The target is bacterial ferredoxin III.

Target sequence: MALITGLTKGGASWTPTFVESVDHEKCIGCGRCFKSCSRKVLGPVEIEDEETDTINMKMDIVNGDACIGCAGCGVACPKKCFTFATMEA

Starting nanobody (the binder), numbered sequentially along the chain: QVQLVESGGGLVQAGGSLRLSCAASGSTSSISTRGWYRQAPGKQRELVAVITRRGMAMYADSVEGRSTISSDNAKNTVYLQLSSLKPEDTAVYYCNARPAYRHYDYYYEQYWGQGTQVTVSS

Predicted starting complex, target first:
């Protein structure tokens, strides 16, 4: 099956990689991915830490259908929390 | 089960203001984050604002500086105050609620309202 692809302005083929997951163990809740994403695919959620009985704010995929596969959130993330995948057309 | 009902939408002139409300009912003690999304015709739904249980708010760039999200926990209600409205703010606005999640959860339940129409005329 063919992958979803695009072209650069110069006509070279380019393959989007769509955000797939966020590693909440690594995430520090800084919000850089939220600010960098013009599609607002990411947003805050609260994650319970049962060991400390605390609730921590982390980033998560809250609007994944808006993702265009630019991978900018991975570039912005200081903790390398994200995985990405290609999609078949 | 959590049910969300939006209100406060309507027709407003550019430059005007609206306050949207979202009342939650049912098993509401589990709700942690609440938010507002919007979808204009022919466009993808977008996040507008979100607030955590402790009151930390985050806003989309398109509404930052002209919106305020707030909550009244006693009434199980979240509000979105929009001001300086523009025609591009025209959309159906949806309320969203999420519980606090655990690290080992593989799925994230969430709840949506039915939406309220906001129309900004020029």

All structures and effects described here are model-based predictions, and none has been tested experimentally.

The first mutant, Ala100Leu in the binder's CDR3, is predicted to gain affinity for the target. Alanine only grazes target Glu46 and Glu48, whereas leucine rests against both and reaches Ile47 and Ile55. The longer nonpolar side chain probably covers strand surface that a methyl group leaves open. Binder Tyr101 also gains contact with target His24 and a hydrogen bond to Asp60. This mutant becomes the working design.

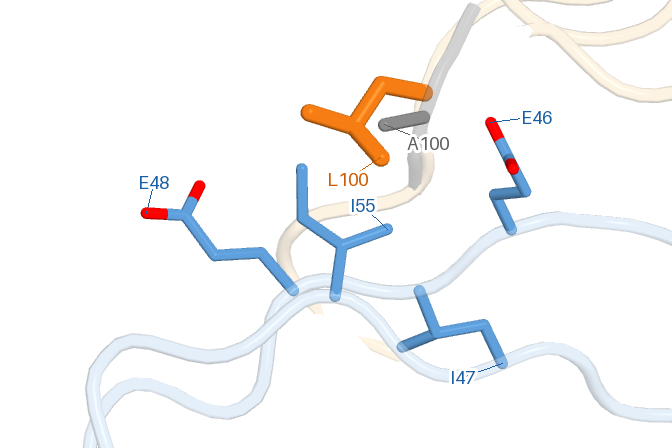
Ala100Leu beside target Glu46, Ile47, Glu48 and Ile55, with the old side chain in gray, the new one in orange and target residues in blue. In every panel, a dashed line is a polar contact in that particular model; the text follows the consensus of the predictions, so the two can differ.

After Arg98Lys, also in CDR3, predicted binding remains comparable. Both side chains lie against target Val62, and the backbone of binder Arg53 adds a hydrogen bond to target Glu46. Either long, basic residue seems able to supply the Val62 contact, and the working design keeps arginine.

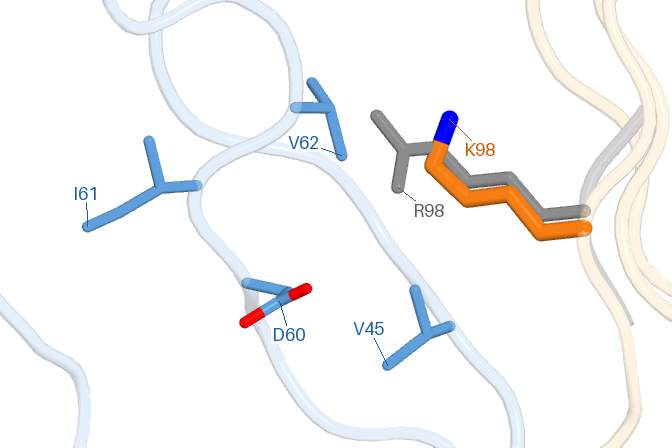
Arg98Lys with target Val45, Asp60, Ile61 and Val62.

The computed affinity of the double mutant Met56Tyr and Leu100Asn comes out far behind that of the working design. Beforehand, Met56 in CDR2 touches target Met57, and Leu100 covers the patch around target Ile47 and Ile55. The mutant cannot be placed reliably on the target, so its contacts are unknown. Polar asparagine may suit that patch poorly, or the tyrosine ring may be hard to accommodate; the two effects cannot be separated. Neither edit is kept.

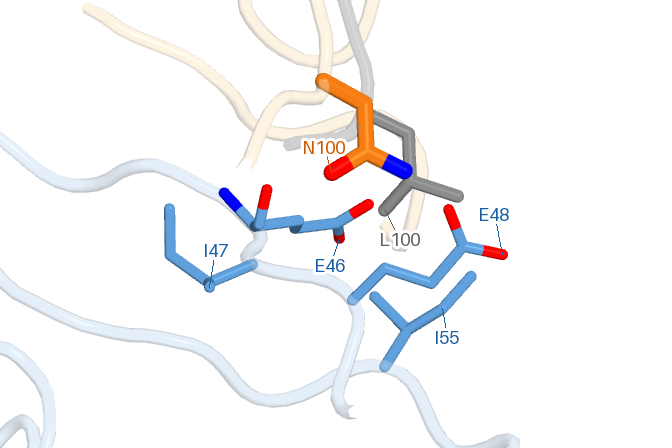
Leu100Asn with target Glu46, Ile47, Glu48 and Ile55.

Met58Phe, in CDR2, is a probable improvement in modelled binding. Methionine contacts target Phe34, Pro44 and Met59, and phenylalanine retains these while adding Met57. A broad, rigid ring plausibly fills this hydrophobic patch better than a flexible chain. Elsewhere, the backbone of binder Arg53 gains a hydrogen bond to target Glu46, while binder Ala60 and Tyr101 lose contact with target Lys40 and His24, respectively. Phe58 joins the working design.

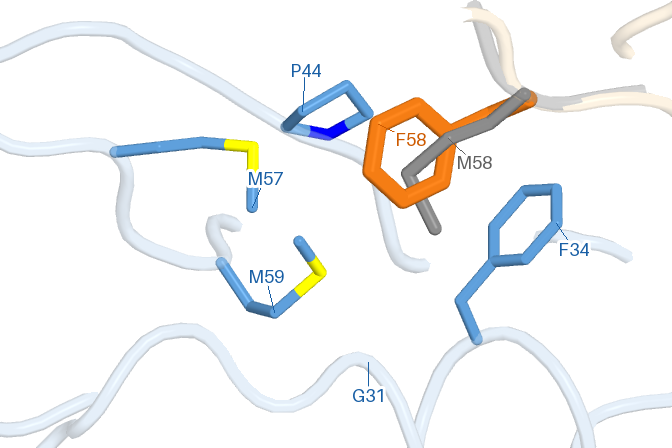
Met58Phe with target Gly31, Phe34, Pro44, Met57 and Met59.

Against the working design, the CDR3 mutant combining Arg102Glu and Tyr104Asn is predicted to bind equivalently. Arg102 forms a salt bridge with target Glu48, and the edit puts a like charge near that residue instead. Position 104 has no stable contact before or after. The contacts do not explain why the charge reversal is tolerated, although binder Gln44 does gain a hydrogen bond to the backbone of target Asp65. The working design is unchanged.

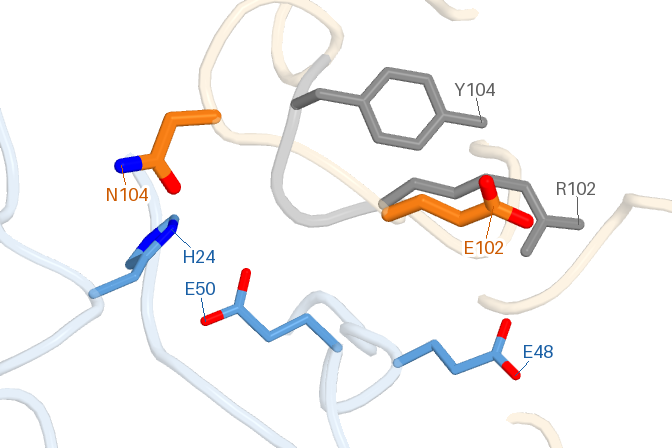
Arg102Glu and Tyr104Asn with target His24, Glu48 and Glu50.

The mutant carrying His103Lys and Tyr108Gln, both in CDR3, is expected to gain affinity. His103 only brushes target Ile47 and Glu48, but lysine forms salt bridges with Glu25 and Asp49, and its backbone hydrogen-bonds to the Glu48 backbone and to Glu50. Tyr108 is marginally in contact with target His24 and Asp60, whereas glutamine hydrogen-bonds to Asp60 and the Ile61 backbone. Binder Tyr104 also gains hydrogen bonds to target Glu50 and Glu51. A positive charge and a flexible amide both suit this acidic surface, though neither can be credited alone. Both edits are carried forward.

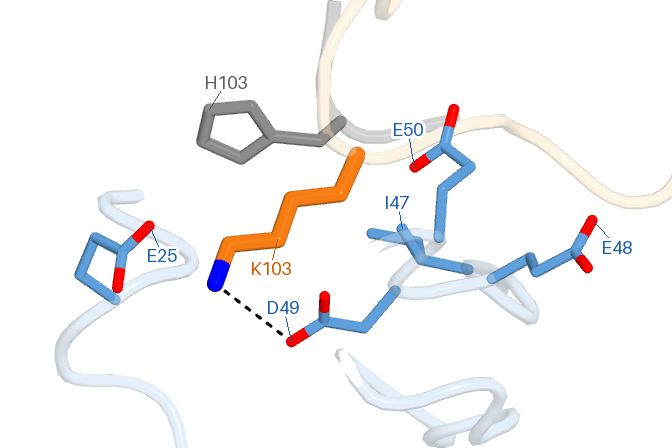
His103Lys with target Glu25, Ile47, Glu48, Asp49 and Glu50.

Modelled binding after Val50Ile, in CDR2, stays comparable. Isoleucine keeps valine's contact with target Pro44 and extends to Val62, while binder Leu47 in the framework trades target Phe34 for Lys40. The extra carbon appears to fit without a net benefit, and Val50 stays.

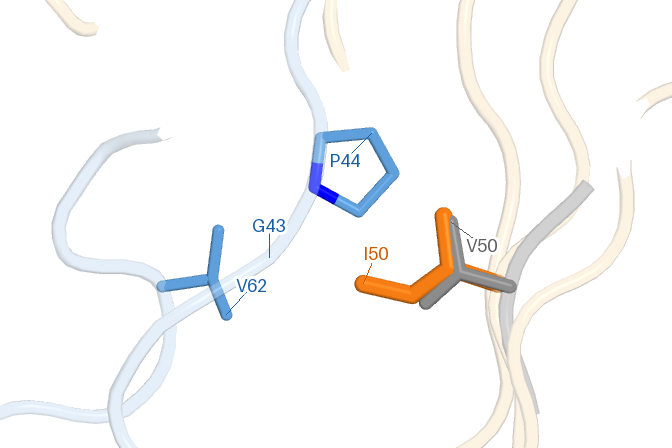
Val50Ile with target Gly43, Pro44 and Val62.

The predicted affinity of the CDR2 mutant Arg54Lys comes out even with that of the working design. Both residues merely skim target Glu46 and Ile55, so exchanging one positive side chain for another probably matters little. The backbones of binder Lys103 and Tyr104 lose their hydrogen bonds to target Glu50 at no evident cost. The edit is not adopted.

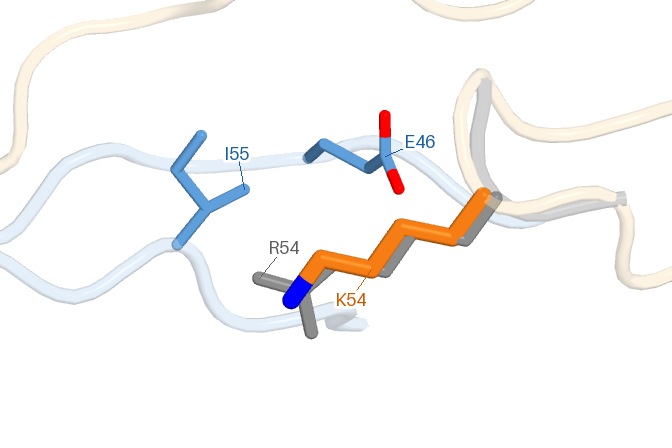
Arg54Lys with target Glu46 and Ile55.

Phe58Arg is a probable, and large, impairment of modelled binding. Arginine still touches target Phe34 and Pro44 but gives up Met57 and Met59, and binder Thr52 also loses Met57. A charged group is likely a poor match for a patch that accepts methionine and favors phenylalanine. A new salt bridge from binder Arg98 to target Asp60 does not compensate, and Phe58 is retained.

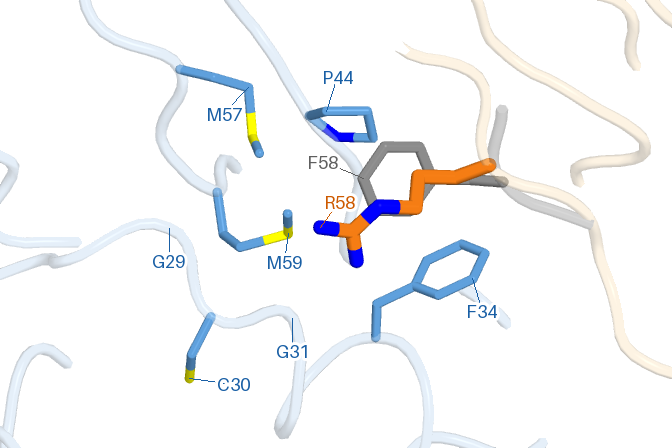
Phe58Arg with target Gly29, Cys30, Gly31, Phe34, Pro44, Met57 and Met59.

The CDR1 mutant Ser32Gly is judged equivalent to the working design in predicted binding. Serine hydrogen-bonds to target Glu46, which glycine hardly reaches. Binder Thr33 and Arg53 move into contact with that glutamate and may make up the difference, suggesting that the serine's bond is dispensable. The working design stays as it is.

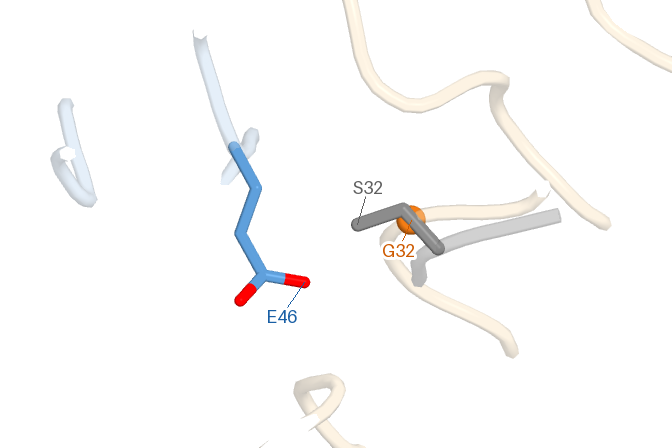
Ser32Gly with target Glu46.

The Ser32Thr mutant is expected to keep the affinity of the working design. Threonine leans against target Glu46 in place of serine's hydrogen bond, while binder Thr52 loses contact with target Glu46 and Met57. A small branched residue seems acceptable here but offers no advantage, so serine remains.

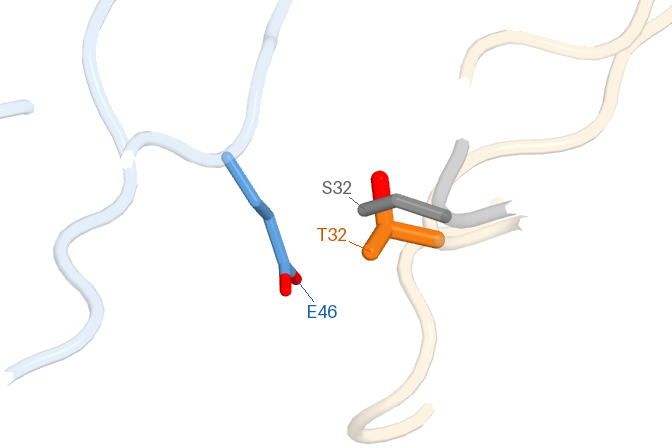
Ser32Thr with target Glu46.

After Ser32Asp and Phe58Thr together, predicted binding deteriorates sharply. No dependable binding geometry emerges, so only the earlier contacts offer clues. Aspartate would put a negative charge where serine bonds to target Glu46, and threonine is probably too small to span target Phe34, Pro44, Met57 and Met59. Either or both could be responsible, and both are discarded.

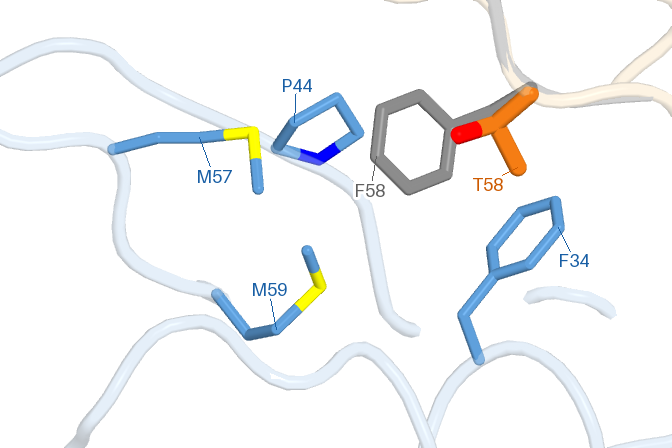
Phe58Thr, laid onto the earlier design's pose, with target Phe34, Pro44, Met57 and Met59.

For Ala57Pro, in CDR2, computed affinity comes out level with the working design. Neither residue makes lasting contact with the target. Proline restricts the backbone, but apparently without disturbing its binder neighbors Met56 and Phe58. Alanine is kept.

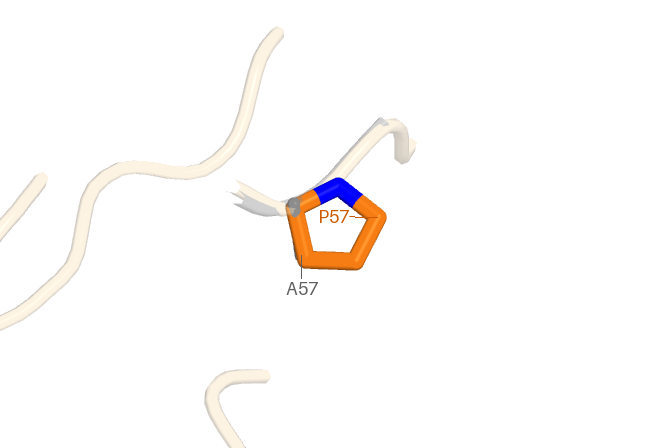
Ala57Pro, with no target residue close enough to be drawn.

Ser32His combined with Tyr101Thr is a probable impairment of predicted binding. Histidine preserves the hydrogen bond to target Glu46 and also lies against it, though binder Arg53 loses its backbone bond to that residue. In CDR3, Thr101 keeps the backbone pairing with target Glu46 and Glu48 but touches Ile47 instead of Val45. The cost could come from losing the aromatic ring over Val45 or from added bulk at position 32. Neither edit is taken up.

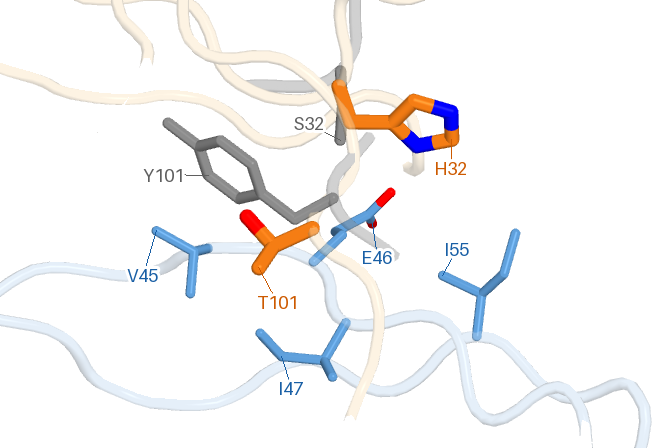
Tyr101Thr and Ser32His with target Val45, Glu46, Ile47 and Ile55.

The CDR3 mutant Pro99Ser is predicted to bind worse than the working design. Proline has only a glancing contact with target Glu46 and serine has no consistent one, so direct contacts explain little. However, binder Leu100 loses target Ile47, and binder Tyr101 shifts from target Val45 to His24 and Ile47. Proline's rigidity may hold these neighbors in position, and it stays in the working design.

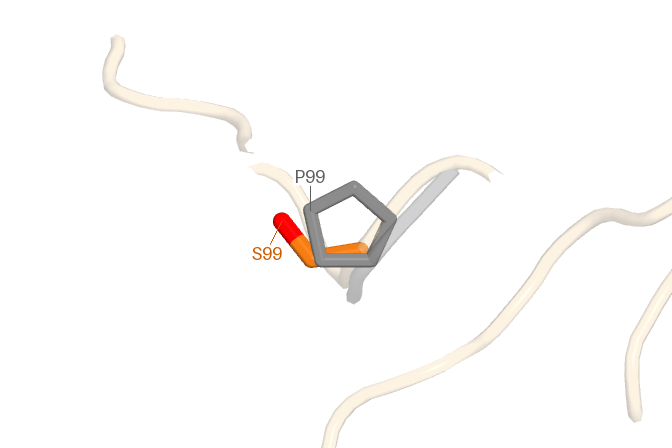
Pro99Ser, with no target residue near enough to be shown.

The Leu100Asp mutant is expected to lose much of its affinity, and the model finds no convincing placement for it. Leucine lies among target Glu46, Ile47, Glu48 and Ile55. Aspartate would remove the nonpolar cover from the isoleucines and bring a negative charge near the glutamates. This interpretation agrees with the advantage of leucine over alanine and with the result for the mutant containing Asn100. Leu100 is retained.

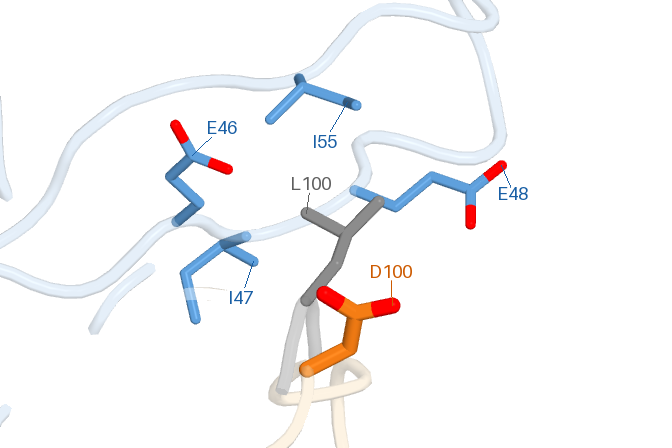
Leu100Asp with target Glu46, Ile47, Glu48 and Ile55.

Computed binding after Ser32Lys deteriorates greatly. Despite its opposite charge, lysine scarcely meets target Glu46, and serine's hydrogen bond is lost. Binder Thr52 also separates from target Glu46 and Met57, and binder Leu47 from target Phe34. These losses are an incomplete explanation, since similar ones occur in tolerated mutants. Given that glycine and threonine are accepted, the site may simply lack room for a long, charged side chain. The edit is dropped.

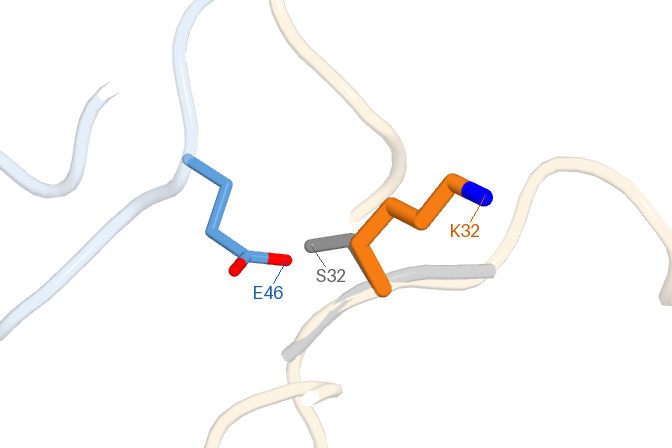
Ser32Lys with target Glu46.

The predicted affinity of Arg102Ser comes out even with that of the working design. Arg102 now forms a salt bridge with target Glu50, which serine replaces with a hydrogen bond. Binder Tyr104 loses Glu50 on the target but gains Asp49. Together with the mutant containing Glu102, this suggests that a positive charge is not required here. The working design keeps arginine.

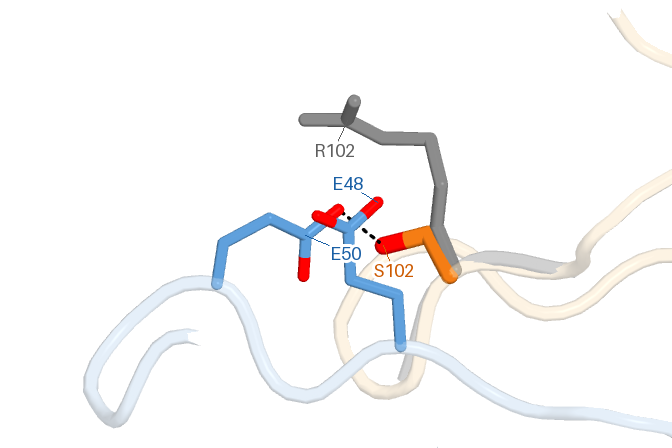
Arg102Ser with target Glu48 and Glu50.

Thr33Val, in CDR1, probably makes no difference to modelled binding. Valine keeps threonine's contact with target Val45 and adds Pro44, while binder Tyr104 loses target Glu50. The two side chains are similar in shape, and the hydroxyl appears unimportant. The edit is not carried forward.

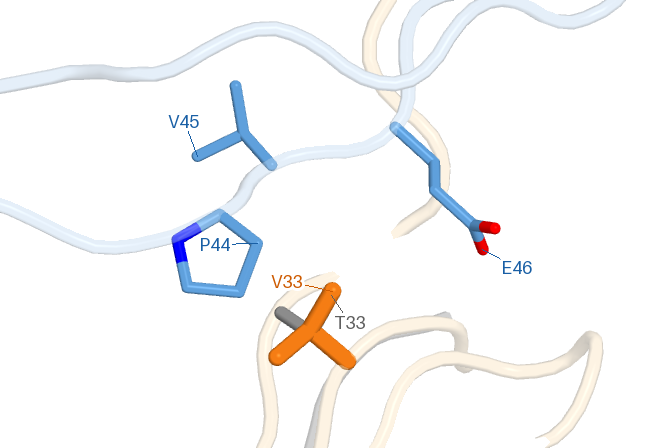
Thr33Val with target Pro44, Val45 and Glu46.

The best design overall carries Met58Phe, Ala100Leu, His103Lys and Tyr108Gln. It is predicted to bind far better than the starting nanobody, and its interface is modelled with confidence.

Final sequence: QVQLVESGGGLVQAGGSLRLSCAASGSTSSISTRGWYRQAPGKQRELVAVITRRGMAFYADSVEGRSTISSDNAKNTVYLQLSSLKPEDTAVYYCNARPLYRKYDYYQEQYWGQGTQVTVSS

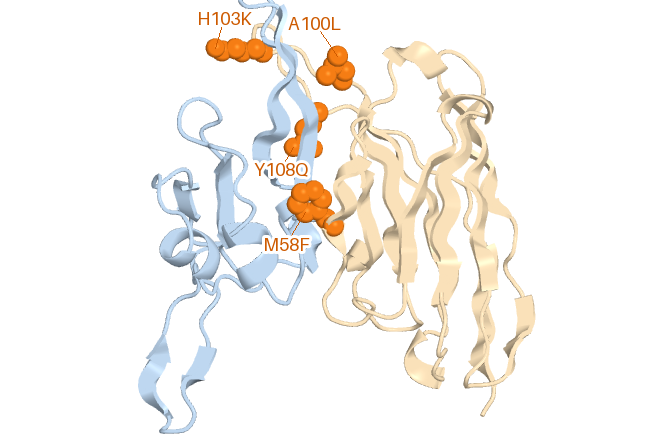
The whole final complex, with the target in pale blue, the binder in pale orange and the side chains that differ from the start as orange spheres.

The predictions favor a binder that covers two nonpolar patches on this target and meets the surrounding acidic residues with complementary groups. Binder position 58 does best with phenylalanine against target Phe34, Pro44, Met57 and Met59. Position 100 does best with leucine against target Ile47 and Ile55, beside Glu46 and Glu48. Binder Pro99 appears to position this part of CDR3, where Tyr101 covers target Val45 and pairs its backbone with the target strand. Lys103, facing target Glu25 and Asp49, and Gln108, bonding to target Asp60 and the Ile61 backbone, are favored as a pair.

Binder position 32 is best kept small and uncharged, while positions 33, 50, 54, 57, 98 and 102 accept the substitutions tried without a predicted gain. The changes to avoid are arginine at 58, aspartate at 100, lysine at 32 and serine in place of Pro99. Small polar residues at 58 and 100 are also suspect, although they were seen only alongside other edits. Positive charge is not enough in itself on this acidic surface: the predictions favor it where the side chain actually reaches a carboxylate and leaves the nonpolar contacts intact.